Q: The target is a bacterial anti-anti-sigma factor: MSEQEQILFARVDNCCYFKLCGELRYTNASGMDDLIERLFSDATPCSQVVIDLNQATFIDSTYIGLLASLARYCQQQQLPKPTLFSTQSEINDLLFGLCLDQAFQIIQQPTHLAPGNVPADMTSIAAQSYSEQEQGRMILRAHQALLDLNDKNKAEFQPLVDLLRQQLN

The starting minibinder is: MRSRFKLNEEPLEKYLKKALKKAKKALKKADPDDRKEIYRKVLVYKTHYEGFFGGNPEIDELIRELFDEFSQ

Folding the sequences together gives this model.
Amino acid sequence: MSEQEQILFARVDNCCYFKLCGELRYTNASGMDDLIERLFSDATPCSQVVIDLNQATFIDSTYIGLLASLARYCQQQQLPKPTLFSTQSEINDLLFGLCLDQAFQIIQQPTHLAPGNVPADMTSIAAQSYSEQEQGRMILRAHQALLDLNDKNKAEFQPLVDLLRQQLN
Amino acid sequence: MRSRFKLNEEPLEKYLKKALKKAKKALKKADPDDRKEIYRKVLVYKTHYEGFFGGNPEIDELIRELFDEFSQ
């Protein structure tokens, strides 16, 4: 059963909050990708990044690569590791399988997260109309971010990314 | 008319199939810590397969067999 994705964003005291809900697949990732690219170009950087995955029902490797891009943003801005709330064991096994625990402070336990840790007023981020080429470049960027995360990911997934690059010209 | 990103599925399916068969062989001799690592790797491959194409009966069967084994 497919569940509609929703991407919510808020900036409160320059802390940037992301809440990702539903089935998170490359086919619906354009809004998140666009938001991240705008953060990289924003003259006023986030002071901290917090991500809530507690309402996600599925996540693919492209979305996880977009999360890796947020970790790179924090590194480039000399910020602490972003915080990632995720209580679902199958999603967490995927995150650990891609070594995201090296780049994120992952909070796996249920907490008082929803009312106390995330702003009440968040903006729903609209999908962008990506061309086939734009979608392919997004997928490649996301997977490159996963490779750049650590040597284990690079050794495991470089052949996949090489194949993707060949198909994108 | 809608345009979707299209991949040449054959090389990617061949790569994923080899990786899944390797994982299946490794699982036969795995201790409990190795089983968890193999499970996480298989989950990553499954996610890539489902994200890009799906619909390959041989890969579907490999994934099903692996998850049946993990359920023991």

A: All structures and effects on binding here are computed, not measured, and reflect how a structure prediction model judges the interface.

Q: What does S3A+Y45F do to the binder?

A: The mutant ranks level with the parent sequence. In the binder's second helix, F45 still rests against target F157 but gives up tyrosine's hydrogen bond to E156, suggesting that bond is dispensable here. Loop position 3 only grazes the target before and after.

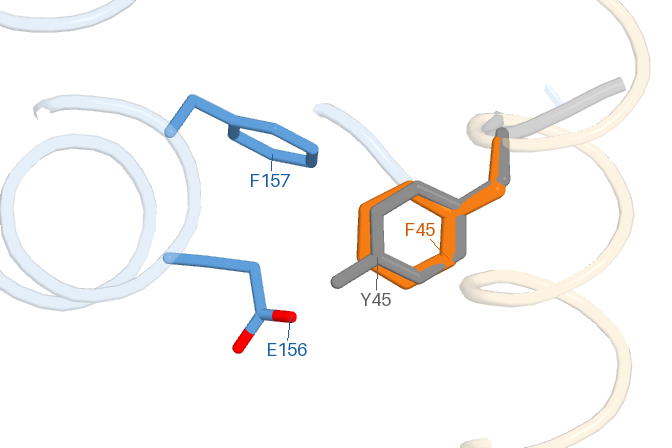
Y45F beside target E156 and F157, with the old side chain gray, the new one orange and target residues blue. Throughout, dashed lines are the polar contacts of just the one model drawn; the text counts only contacts that most of the models share.

Q: And R40M+T47I, both in the second helix?

A: It ranks far lower. R40 lies against target D93 and F96, forming a salt bridge with D93, while T47 meets D60 and L94. Both replacements are nonpolar, which may suit those aspartates poorly, but the mutant has no reliable pose to show which swap matters.

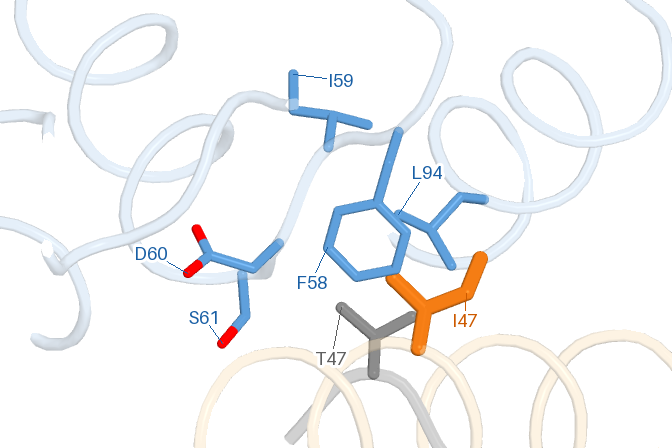
T47I near target D60, S61 and L94.

Q: How does H48N+G51F fare in that helix?

A: By the score it is inferior. H48 hydrogen-bonds to target S61 and H143 and touches L160; the shorter asparagine keeps only the S61 bond. F51 trades glycine's backbone bond to target Y26 for packing against Y26 and I139. Either swap could be responsible.

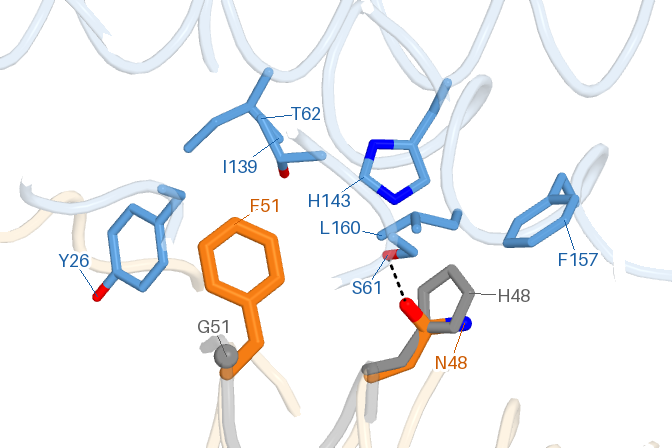
H48N+G51F among target Y26, S61, I139, H143 and L160.

Q: What about Y45R+G51F?

A: This ranks far lower. Arginine puts a charge where a ring meets target F157, and phenylalanine adds bulk near Y26. Both could be disruptive, but the placement is too uncertain to reveal new contacts.

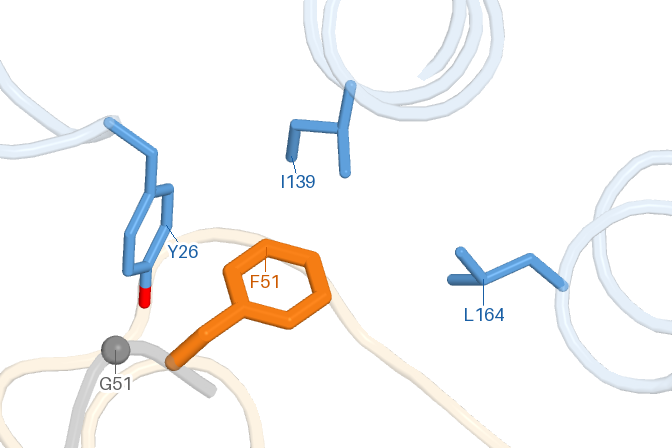
G51F near target Y26, I139 and L164.

Q: What comes of F5Y+K41Q?

A: It ranks below the parent sequence. In the binder's opening loop, F5 nestles against target E132, G136, I139 and L168; tyrosine retains only E132 and L168. Its hydroxyl may fit poorly on this largely nonpolar patch. On the second helix, Q41 gains a hydrogen bond to target E156 but drops the positive charge, so the cause stays open.

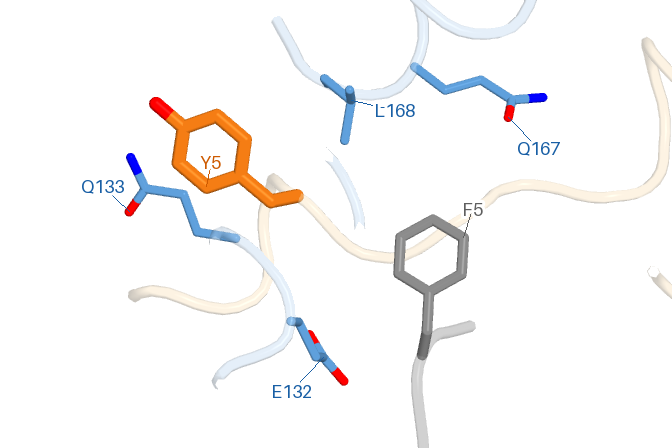
F5Y near target E132 and L168, with the old binder laid onto the new pose.

Q: How about Y15W, in the first helix?

A: The mutant ranks higher and becomes the parent sequence. Tyrosine touches target P159 and hydrogen-bonds to the backbone of E156. Tryptophan loses that bond but spans both F157 and P159, so its broader nonpolar face seems to be worth more.

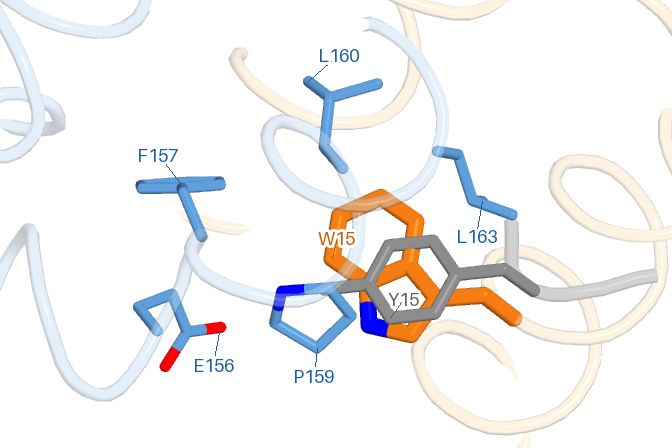
Y15W beside target E156, F157 and P159.

Q: What happens with F5V+K41R?

A: It is superior by the score, and both swaps carry forward. The compact valine keeps target Q135, I139 and L168, leaves G136 and L164, and picks up Y26, to which its backbone bond shifts from Q135. R41 forms a salt bridge with target E156, which lysine merely touches. Better loop seating and charge pairing are both plausible explanations.

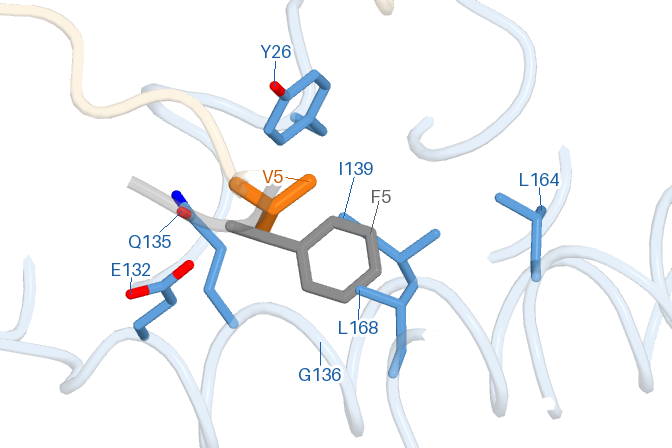
F5V among target Y26, Q135, I139 and L168.

Q: And V5Y?

A: That ranks far lower. Valine's contacts with target Y26, Q135 and I139 vanish, and tyrosine only brushes Q167 and L168. Binder K6 also loses its backbone bond to target E132. Since phenylalanine can occupy this site, tyrosine's polar tip and extra length may be what unseats the loop.

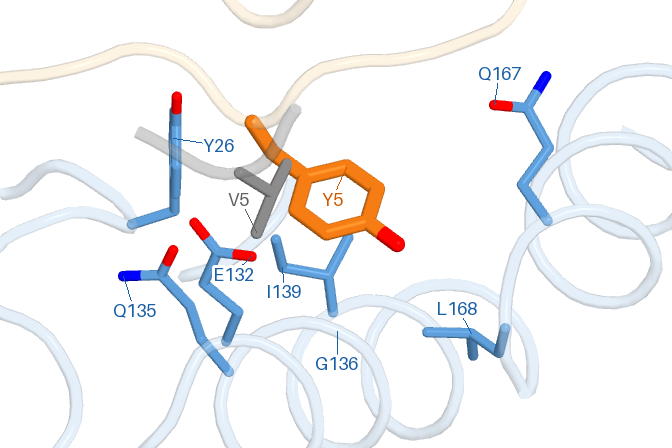
V5Y near target Y26, I139, Q167 and L168.

Q: What is the result of K6H+G51E?

A: The pair ranks higher and joins the parent sequence. Loop residue H6 keeps lysine's backbone bond to target E132. Where glycine hardly reaches target Y26, E51 lies against Y26, D60 and S61 and hydrogen-bonds to the side chains and backbones of S61 and T62. That network may outweigh the like charge of nearby D60, though neither swap is tested alone.

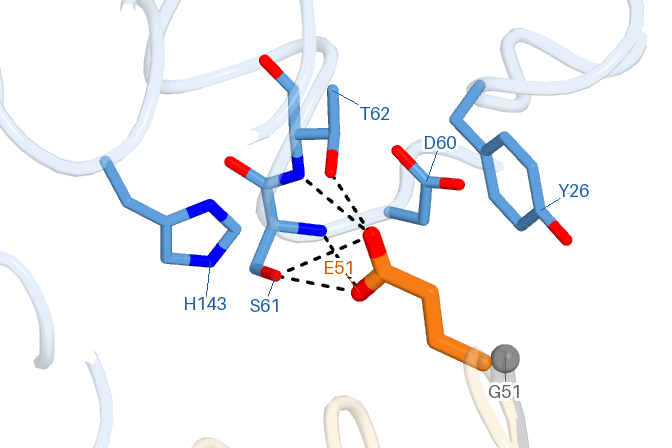
G51E beside target Y26, D60, S61 and T62.

Q: How does R4V+T47N compare?

A: The ranking is essentially unchanged, so neither swap stays. In the loop, R4 rests on target T27, which valine only skims. N47 keeps threonine's contacts with target D60 and L94 and adds hydrogen bonds to the backbone of I59 and S61. A gain and a loss may cancel, or both may be negligible.

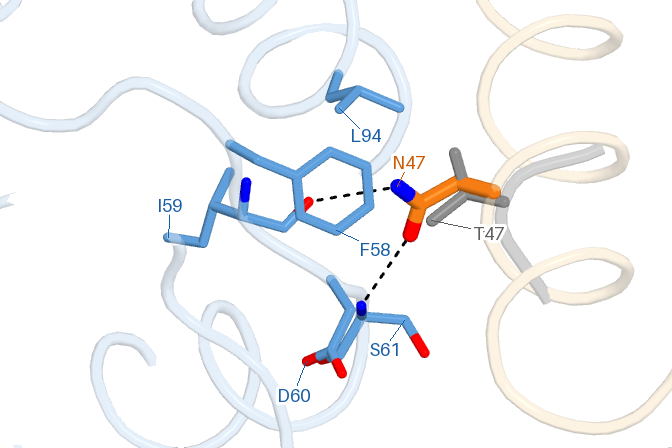
T47N beside target I59, D60, S61 and L94.

Q: What does S3K do?

A: It ranks about the same. Serine's hydrogen bond to the backbone of target Y130 goes, while the binder's backbone bond to Q135 remains. The serine hydroxyl appears to contribute little.

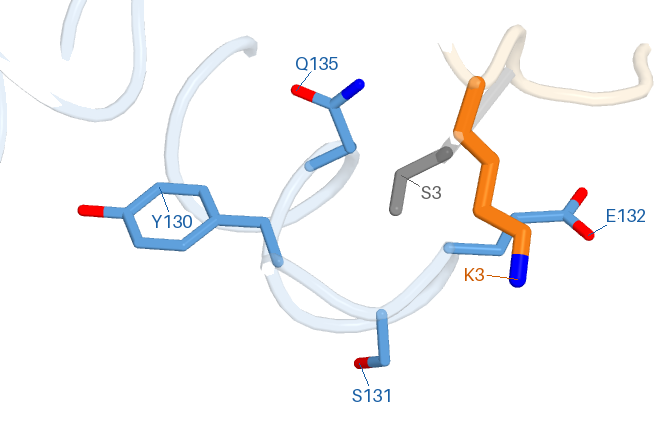
S3K near target Y130 and Q135.

Q: And S3Y+L16V?

A: Neither superior nor inferior by the score. Y3 exchanges the bond to target Y130 for contact with T27, keeping the backbone bond to Q135. Position 16, in the first helix, has no consistent target contact with either side chain.

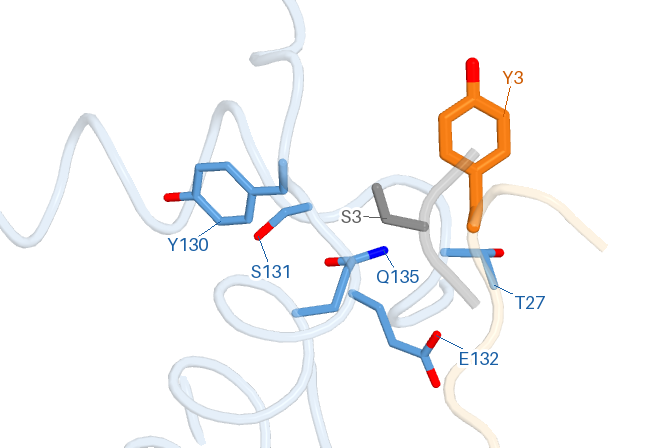
S3Y near target T27, Y130 and Q135.

Q: Where does L12F+Y45F land?

A: It ranks lower. In the first helix, L12 sits against target L163 and L164, whereas phenylalanine meets L160 and L163. F45 lacks the hydrogen bond to target E156, and the binder's loop loses its backbone bonds to Q135 and E132. Y45F appears earlier in a neutral mutant, so the bulkier F12 is the likelier cause, though the background differs.

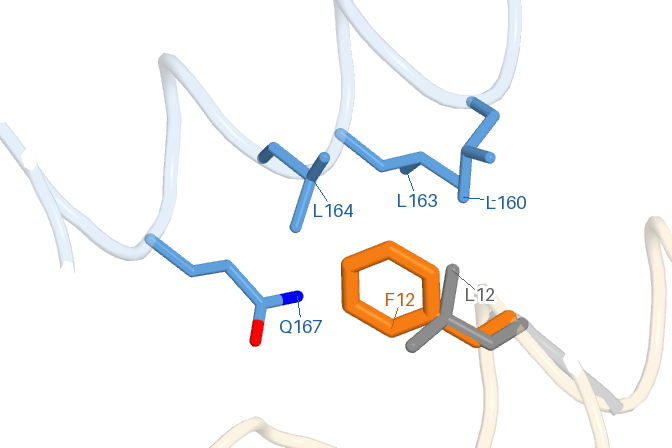
L12F among target L160, L163 and L164.

Q: What about S3Y alone?

A: It ties with the parent sequence. Again the bond to target Y130 disappears and the backbone bond to Q135 persists, consistent with a position that works through its main chain.

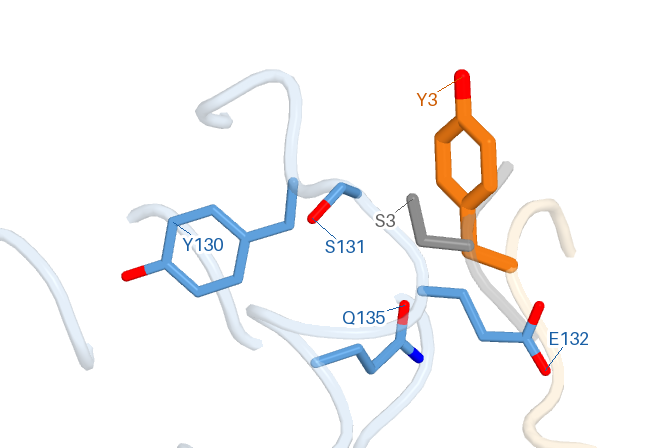
S3Y near target Y130 and Q135.

Q: And S3Y+N8D?

A: The ranking barely moves. Y3 again keeps only the backbone bond to target Q135. In the same loop, D8 preserves asparagine's backbone bond to target Q167, so the added charge seems tolerated.

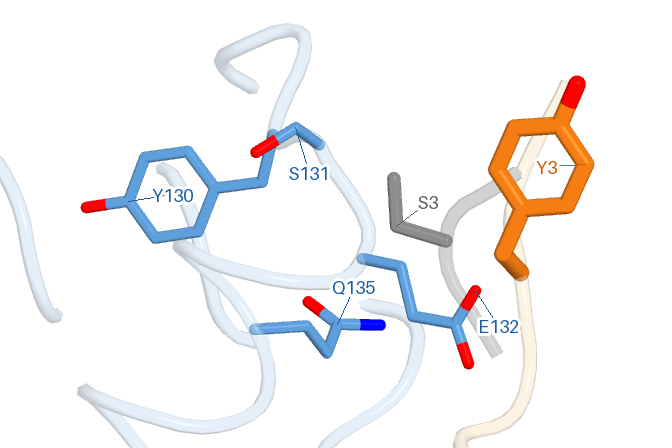
S3Y beside target Y130, E132 and Q135.

Q: What does R4V+V44F give?

A: A mutant that is far inferior by the score. V44, in the second helix, fits against target L94, G97, L98 and F157. Phenylalanine leaves L94 and G97 and reaches S61 and L160, while binder W15 loses target F157. V4 again only skims target T27. As R4V also occurs in a neutral mutant, an oversized ring at 44 is the probable cause.

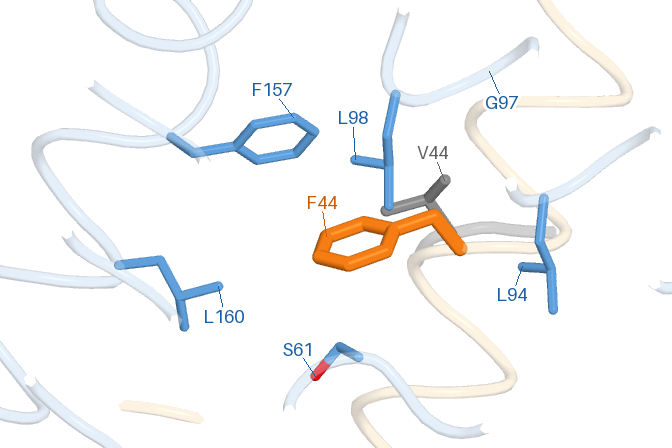
V44F among target L94, G97, L98 and F157.

Q: How does N8T rank?

A: On a par with the parent sequence, which stays. Threonine keeps the backbone bond to target Q167, an interaction that needs no particular side chain.

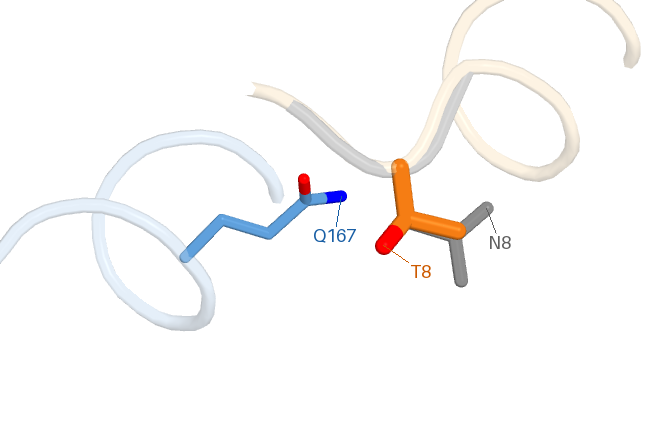
N8T beside target Q167.

Q: Which design is best overall?

A: The one carrying F5V+K6H+Y15W+K41R+G51E, which ranks far higher than the start and has a confidently predicted interface: MRSRVHLNEEPLEKWLKKALKKAKKALKKADPDDRKEIYRRVLVYKTHYEEFFGGNPEIDELIRELFDEFSQ

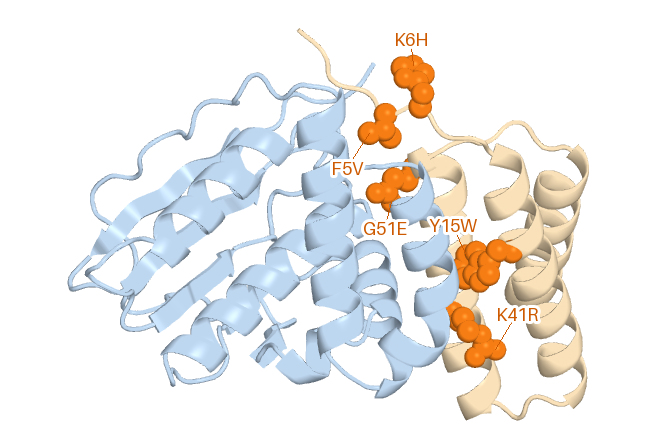
The whole final complex, with the target pale blue, the binder pale orange and the side chains that differ from the start as orange spheres.

Q: What does this target want from a binder?

A: The predictions favor nonpolar side chains sized to their sites: valine at binder position 44 against target L94, L98 and F157, valine at 5 against I139 and L168, leucine at 12 against L163 and L164, and tryptophan at 15 over F157. An aromatic ring at 45 also meets target F157.

Around these, the favored design places arginines at 40 and 41 beside target D93 and E156, histidine at 48 bonding to S61 and H143, and glutamate at 51 bonding to S61 and T62. Position 47 accepts a small polar residue, while 3, 6 and 8 bond through their backbones and appear permissive.

The clearest thing to avoid is tyrosine at 5. Phenylalanine at 12, 44 or 51 is also suspect, as are R40M, T47I, H48N and Y45R, although each of these ranks lower only in combination with another swap.